Engineer: The starting design is a 91-residue minibinder against the bacterial bifunctional protein GlmU.

The target sequence is: MNIVIPMAGLGSRFSHCGFTLPKPLIKVAQKPMYRHAVDCLPLHLASKLIFILRDNEFVKQLSNDIEAHYGFLLNCSIVVLEHDTAGQAETFLASERHLDINEPTLIHNCDTYFKENFTWTSLLAKDVDGAIVLFKSQECRWSYVSLDETHMKVIEIEEKKVISTNASTGTYFFKDTAGLLATIRQLIAHDVRENNEYYLSTVYKDMLKRGQHIIPLWTKTMMCFGTPQDLVDSLNNMLLNSRVLS

The binder starts as: NFTLEFLLSFLKIFLSDPSFPELSKKDIENFIDLFEEMLEILRIIYKHPKDDDDDDDEEEKKFIEMIQRAIELFEEALKKLRKLAKRYKKR

The two are predicted to dock like this:
């Protein structure tokens, strides 16, 4: 499968607080946050591993870290954006020439760790059009999904609207990579934005309108590193799960 | 802010834990590393308060006071952990 890691965010929540490193290289428990995010993925199933970087003063430093840890073990590509994008769906298009079009695509945020409560090889064997990795939340910052009566099928998705307790980790699986690219291009061509951005959740809305089959995938644990407060929360969670408290 | 209150409660319990001197050398080293990391983050937040446009001075005051208290508790915890680490080096 293609595994794509968009890493082109501004990280302004960190830079405005005085952090001097680019967000992906900020350490969480002695390890850069983006490596926590990548290392929780099924890298042994990756035919392509693609990192999408922002064109800024940190490109060389981040590229060197990626090459040192992933460049020799995996079929790895680094894509540097030539211009700003209007959200994660547009950012993903920069990876097109590096994708294996005949393989499914997994897109995952660089600031999120999770432990899966499902089997990746079982997902690849399923006859589904897409899947979304979920955890329980009520915070309005996430994408949310509604499930059918069996809890086996996604029937509605909304960006930053709490329509359920089922929040997305920002980990999106698409069976048809060519269809994914085509849908994103149509969203951009028709200027279909939510909050002035092109979201991957909007791709799923289009898929649901077309009657496509999208399933939930559950996590056991989830940690976000997206803001300084998220770092405090995640380190606190690591402390609480230590042997000292148990 | 709920998370900070929970963190402060955790630190108070950790500092009063009678099993604190029985930590392994590896546990002590891991906690020193994590607490130093947490202190670095908290000190940055303390010096550069809030990147949002929230202008509620009372909530911001309470948040900064909680950050300062957390810094003080982590500094105290680190002093204890470093003393324990010295005991292992002497053995």
């Amino acid at each position: 499968m293609n595994i794509v890691i968009p890493m082109a965010g501004l990280g302004s929540r960190f830079s405005h607080c005085g952090f001097t490193l680019p967000k992906p290289l900020i350490k969480v428990a002695q390890k850069p946050m983006y490596r926590h995010a990548v290392d929780c993925l099924p890298l042994h199933l990756a035919s392509k591993l693609i990192f999408i970087l922002r064109d800024n003063e940190f490109v060389k430093q981040l590229s060197n870290d990626i090459e040192a840890h992933y460049g020799f073990l995996l079929n790895c590509s680094i894509v540097v954006l030539e211009h700003d994008t209007a959200g994660q769906a547009e950012t993903f298009l920069a990876s097109e020439r590096h994708l294996d079009i005949n393989e499914p695509t997994l897109i995952h945020n660089c600031d999120t760790y999770f432990k899966e409560n499902f089997t990746w090889t079982s997902l690849l064997a399923k006859d589904v059009d897409g899947a979304i990795v979920l955890f329980k939340s009520q915070e309005c910052r996430w994408s949310y999904v509604s499930l059918d009566e069996t809890h086996m099928k996604v029937i509605e998705i909304e960006e930053k609207k709490v329509i359920s307790t089922n929040a997305s980790t920002g980990t999106y699986f698409f069976k048809d990579t060519a269809g994914l690219l085509a849908t994103i291009r149509q969203l951009i061509a028709h200027d279909v934005r939510e909050n002035n951005e092109y979201y991957l959740s909007t791709v799923y809305k289009d898929m649901l309108k077309r009657g496509q089959h999208i399933i939930p995938l559950w996590t056991k644990t989830m940690m976000c590193f997206g803001t300084p407060q998220d770092l405090v929360d995640s380190l606190n969670n690591m402390l609480l799960n230590s042997r000292v408290l148990s | 802010n709920f998370t900070l209150e929970f963190l402060l409660s955790f630190l108070k319990i950790f500092l009063s834990d009678p099993s604190f001197p029985e930590l392994s050398k590896k546990d002590i080293e891991n906690f020193i590393d994590l607490f130093e990391e947490m202190l670095e983050i908290l000190r940055i937040i303390y010096k550069h308060p809030k990147d949002d446009d929230d202008d509620d001075d009372e909530e911001e005051k309470k948040f900064i006071e909680m950050i300062q208290r957390a810094i003080e508790l982590f500094e105290e915890a680190l002093k204890k952990l470093r003393k324990l680490a010295k005991r292992y080096k002497k053995r």

How does it sit?

Analyst: Mostly through its second helix, which lies along the target's helix from P228 to L240 and also reaches the target's C17, F19, A29 and Q30. The binder's first helix covers target residues D233, N236, L239, L240 and L245. All structures and outcomes here come from prediction rather than measurement, so real binding may differ.

Engineer: The first step is L4→M, in the binder's first helix. L4 only grazes the target's V232. What happens?

Analyst: Predicted binding is about the same, so the parent, our best design so far, stays. Methionine brushes the target's V232 and N236, probably too lightly to matter.

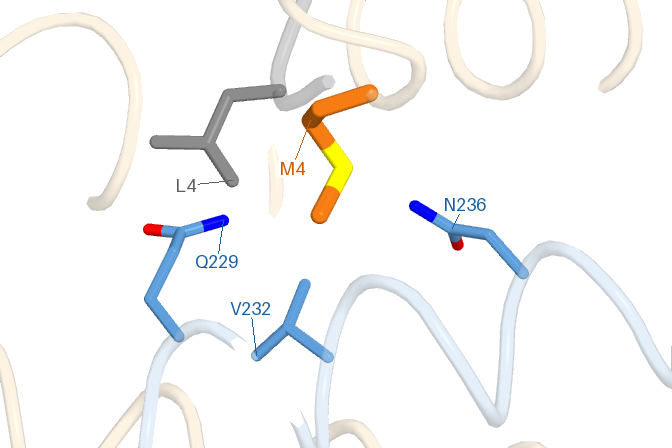
Close-up of L4→M near the target's Q229, V232 and N236, with the old side chain gray, the new one orange and target residues blue. In every panel, a dashed line is a polar contact in that particular model; the text counts only contacts that most of the models share.

Engineer: Next come E37→D and D51→F together. E37, in the second helix, hydrogen-bonds to the backbone of the target's A29 and Q30, and to the Q30 side chain. D51, in a loop, has no lasting target contact.

Analyst: The pair is predicted to impair binding and is dropped. The binder can no longer be placed with confidence. Aspartate is one carbon shorter and may not reach those partners, but the loop substitution could also be responsible.

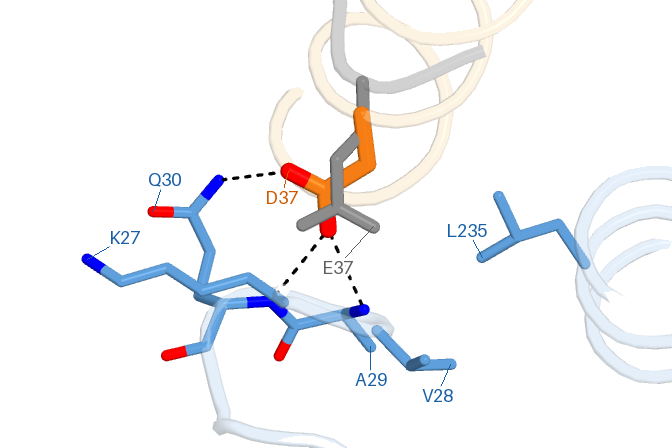
E37→D beside the target's V28, A29 and Q30.

Engineer: What about L34→W? That second-helix leucine rests against the target's A29 and L239.

Analyst: It is expected to hurt, so leucine stays. The binder's position becomes uncertain, perhaps because tryptophan is too bulky for that space.

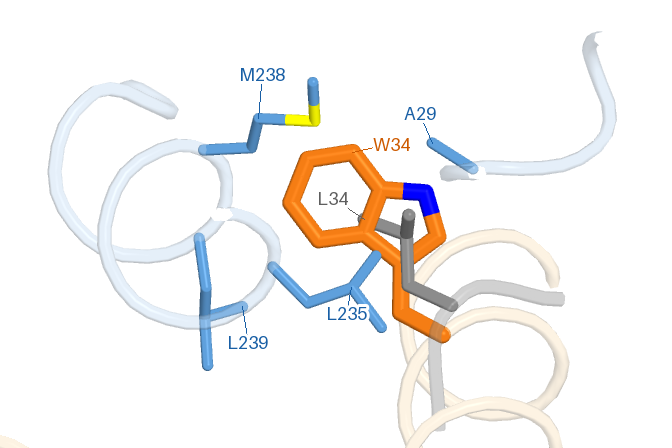
L34→W with the target's A29, L235, M238 and L239.

Engineer: And H48→A, in the loop after the second helix? The histidine touches the target's C17 and G18.

Analyst: Predicted binding hardly moves, and the parent stands. Alanine still meets the target's C17, which suggests the ring adds little.

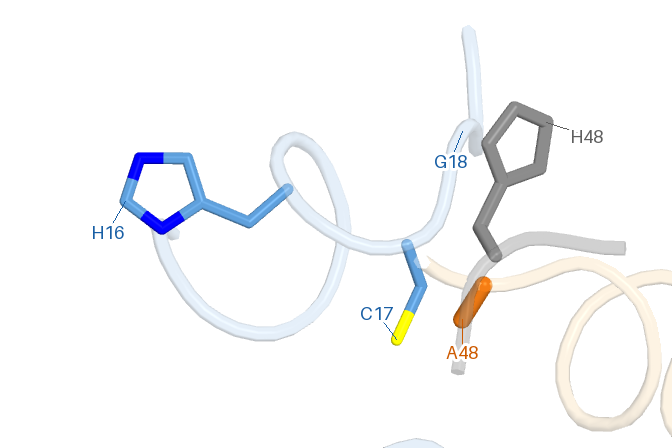
H48→A next to the target's H16, C17 and G18.

Engineer: M38→S changes a second-helix residue that lies on the target's V232 and L235. How does it fare?

Analyst: That design is predicted to bind worse and is set aside. No reliable placement emerges. A small polar serine probably leaves this largely hydrophobic patch uncovered.

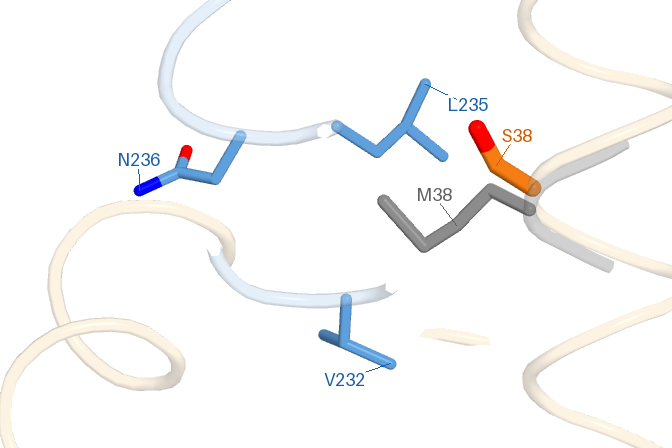
M38→S facing the target's V232, L235 and N236.

Engineer: Now F31→S with D52→N. F31, in the second helix, contacts the target's L239 and V244, while the loop residue D52 makes no steady contact.

Analyst: Together they are predicted to improve binding greatly, and this becomes the parent. S31 keeps the target's V244, and N52 still has no regular partner. In the binder's first helix, L7 gains the target's L239 and L240 and L11 gains L245, although T3 stops packing against D233. Removing the ring may let that helix settle closer, but neither substitution appears alone, so neither can take the credit.

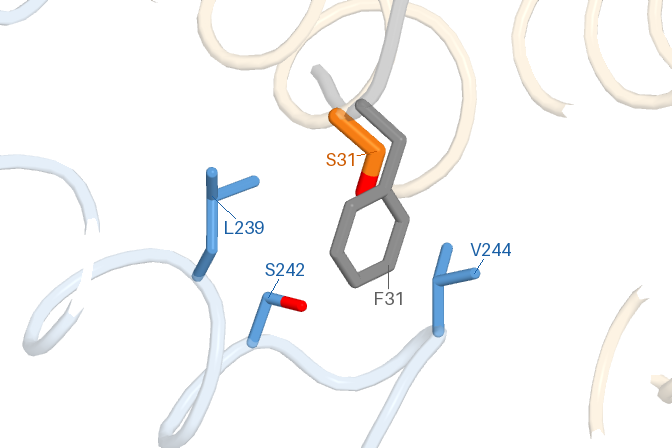
F31→S near the target's L239, S242 and V244.

Engineer: What does L7→F do? In the new parent, L7 sits against the target's N236, L239 and L240.

Analyst: It is predicted to destabilize the complex, so L7 remains. Phenylalanine keeps those neighbors and adds the target's L245, while the binder's L34 loses the target's M238. The ring may nudge the binder out of position, though the contacts give no clear explanation.

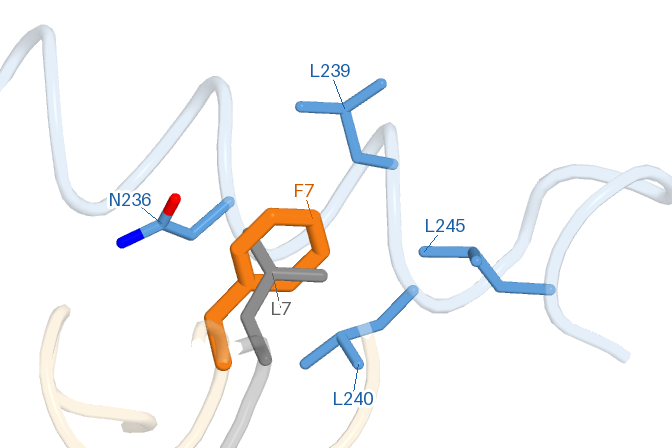
L7→F among the target's N236, L239, L240 and L245.

Engineer: Then M38→Y. The methionine now touches the target's V232, L235, N236 and L239.

Analyst: This is predicted to bind better and is carried forward. Tyrosine gives up the target's V232 but keeps L235, N236 and L239, and it hydrogen-bonds to N236. Along the same binder helix, E37 gains the target's V28, I41 gains L235 and L42 gains V232. A few contacts go, including the binder's F14 with the target's L245. Tyrosine probably suits a surface that mixes leucines with a polar amide.

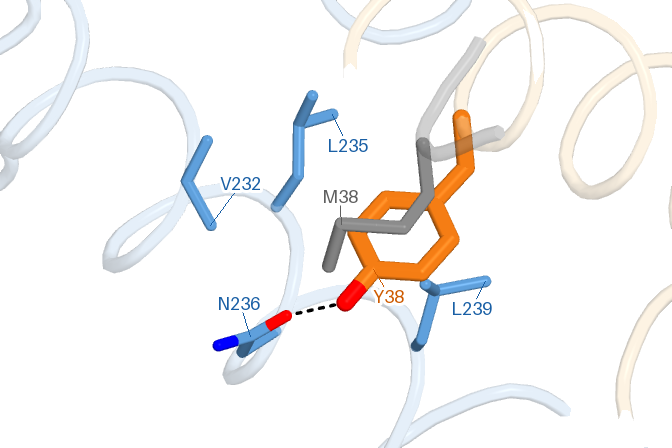
M38→Y against the target's V232, L235, N236 and L239.

Engineer: How about L34→I? The binder's leucine still bridges the target's A29 and L239.

Analyst: Binding is predicted to be far worse, so it is not kept. As with tryptophan, the binder's placement is uncertain. Isoleucine is the same size as leucine but branches nearer the backbone and favors helices less, so this position seems to need leucine's particular shape.

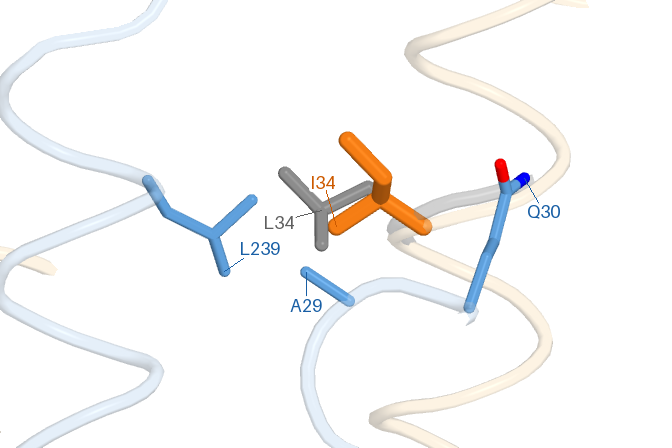
L34→I with the target's A29, Q30 and L239.

Engineer: Next door is F35→V. The binder's phenylalanine leans on the target's L239 and L245.

Analyst: That is expected to hurt badly, and F35 stays. Valine scarcely reaches the target's L239, and further along the binder, I41 loses the target's L235 and I45 loses F19. The shorter side chain probably leaves a gap that loosens the helix's fit.

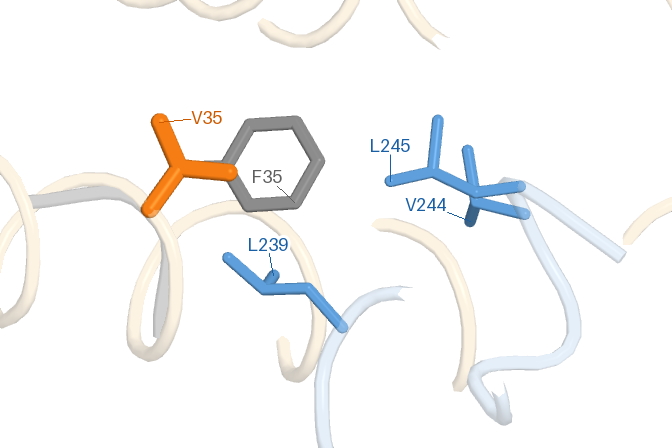
F35→V near the target's L239, V244 and L245.

Engineer: Y46→H comes with K47→V, at the end of the second helix. Y46 hydrogen-bonds to the target's Q229, and K47 just skims C17 and G18.

Analyst: The pair is predicted to impair binding severely and is discarded. Neither new residue holds a target contact, and the binder's I41 and L42 lose the target's L235 and V232, respectively. The missing hydrogen bond is a plausible cause, but valine's poor helix propensity could matter too, and the effects can't be separated.

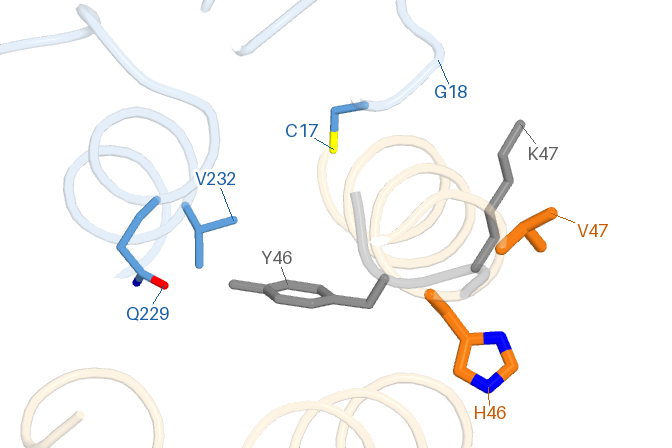
Y46→H and K47→V beside the target's C17, G18, Q229 and V232.

Engineer: Back in the first helix, what about F10→I? In this parent, F10 touches the target's L240.

Analyst: It is predicted to stabilize the complex, and it becomes the parent. Isoleucine meets the target's L245 instead, and the binder's F14 regains L245. A more compact hydrophobic side chain may let the helix close around that leucine.

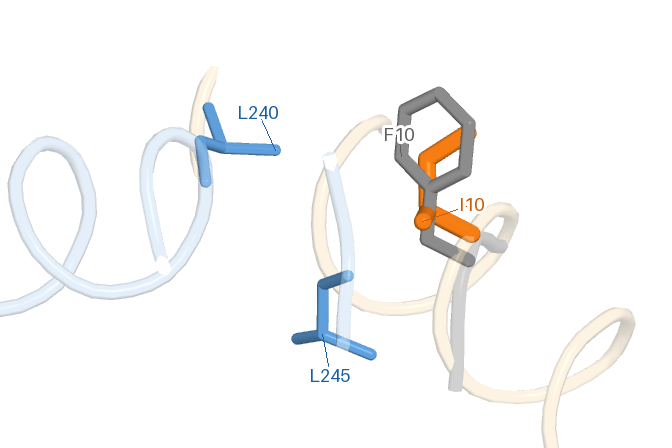
F10→I with the target's L240 and L245.

Engineer: And Y38→A? The binder's tyrosine covers the target's L235, N236 and L239 and hydrogen-bonds to N236.

Analyst: That design is predicted to bind much worse, so tyrosine is retained. Alanine reaches only the target's L235, and the hydrogen bond is gone. Some contacts appear elsewhere, but they seem unable to replace a large side chain at the center.

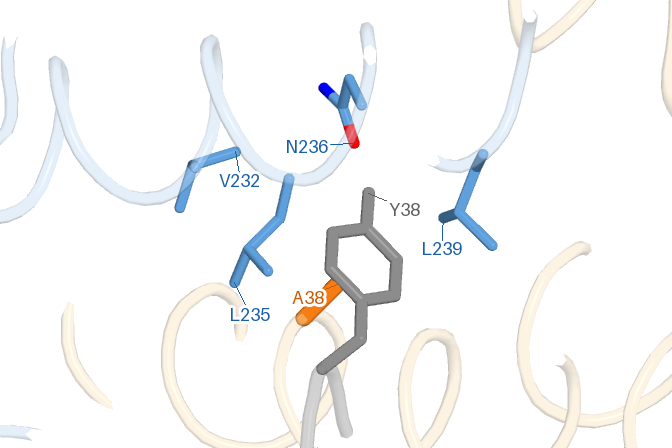
Y38→A opposite the target's V232, L235, N236 and L239.

Engineer: F6→K changes a first-helix residue that contacts the target's L240. What follows?

Analyst: No real change in binding is expected, and the parent keeps F6. Lysine also touches the target's L240, presumably through its hydrocarbon stretch, so a ring seems optional here.

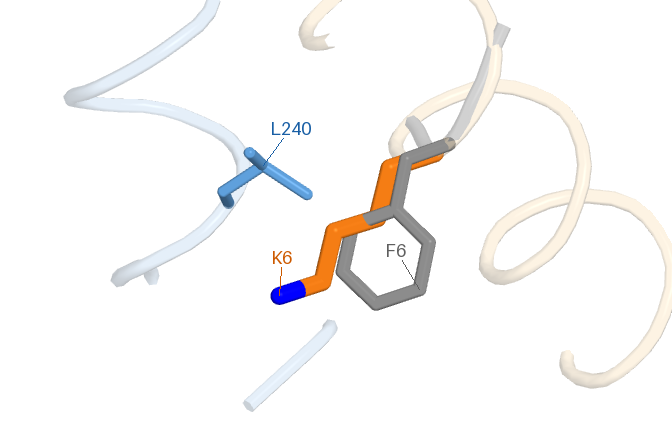
F6→K next to the target's L240.

Engineer: What about Y38→Q? Again the tyrosine lies over the target's L235, N236 and L239, with its hydrogen bond to N236.

Analyst: It is predicted to destabilize the complex strongly and is not adopted. Glutamine still hydrogen-bonds to the target's N236 and touches L239, but it loses L235, as does the binder's I41. Considered alongside serine, alanine and methionine, this suggests that broad hydrophobic coverage is needed and the hydrogen bond alone is insufficient.

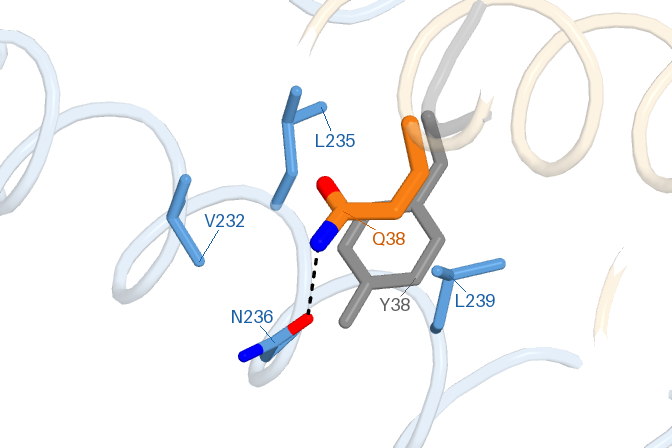
Y38→Q by the target's V232, L235, N236 and L239.

Engineer: Now D33→I, in the second helix. The aspartate sits against the target's Q30.

Analyst: A large loss in binding is predicted, so D33 stays. Isoleucine still touches the target's Q30, but the binder's E37, I41 and L42 lose the target's V28, L235 and V232, respectively. A hydrophobic side chain may suit this polar edge poorly, though the local contact doesn't explain so large an effect.

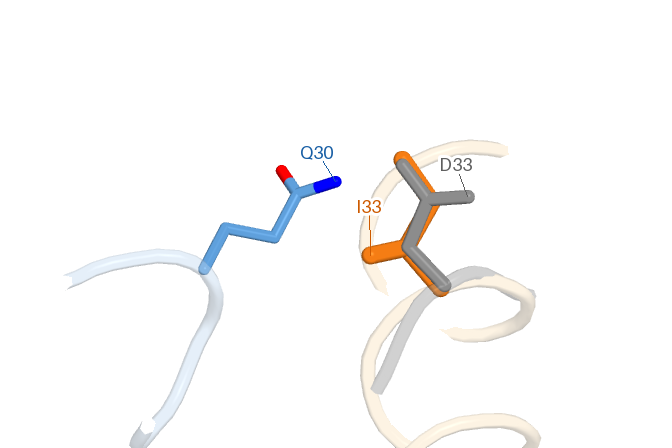
D33→I beside the target's Q30.

Engineer: And L11→I? That first-helix leucine rests on the target's L245.

Analyst: Predicted binding is essentially unchanged, so the parent stays. Isoleucine makes the same contact, and this position apparently accepts either shape.

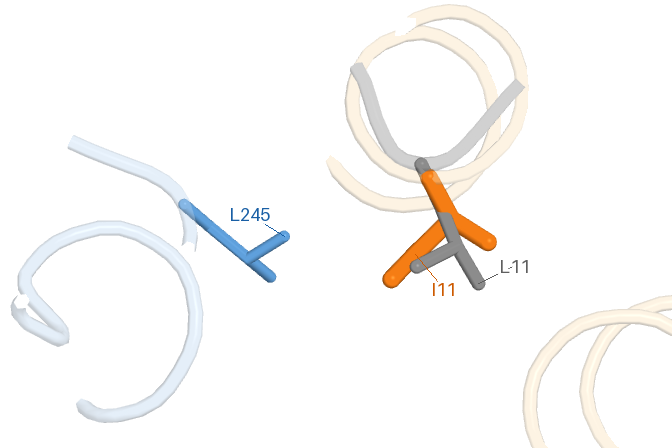
L11→I against the target's L245.

Engineer: Which design comes out best overall?

Analyst: The one carrying F10→I, F31→S, M38→Y and D52→N. It is predicted to bind far better than the start, and its modelled interface is confident.

Its sequence is: NFTLEFLLSILKIFLSDPSFPELSKKDIENSIDLFEEYLEILRIIYKHPKDNDDDDDEEEKKFIEMIQRAIELFEEALKKLRKLAKRYKKR

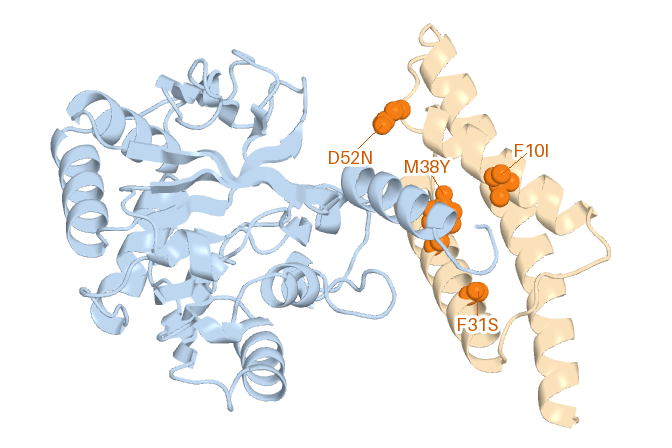
The whole final complex, with the target pale blue, the binder pale orange and side chains that differ from the start as orange spheres.

Engineer: So what does this target want from a binder?

Analyst: The predictions favor close hydrophobic coverage of the target's L235, L239 and L245. On the binder's second helix, that means leucine at 34, phenylalanine at 35 and tyrosine at 38, which also hydrogen-bonds to the target's N236. The binder's I41, L42, I44 and I45 extend that coverage toward the target's F19 and V232. In the first helix, leucine at 7 and isoleucine at 10 fare better than phenylalanine, while 4, 6 and 11 tolerate the substitutions seen, as does 48 in the loop.

At the rim, the predictions favor keeping the binder's D33 and E37 by the target's Q30, Y46 by Q229, and S31 by V244, although the evidence for E37, Y46 and S31 comes from paired substitutions. The binder's D27 also forms a modelled salt bridge with the target's R243. The predictions argue against shrinking 35, placing small or purely polar side chains at 38, reshaping 34 or putting isoleucine at 33.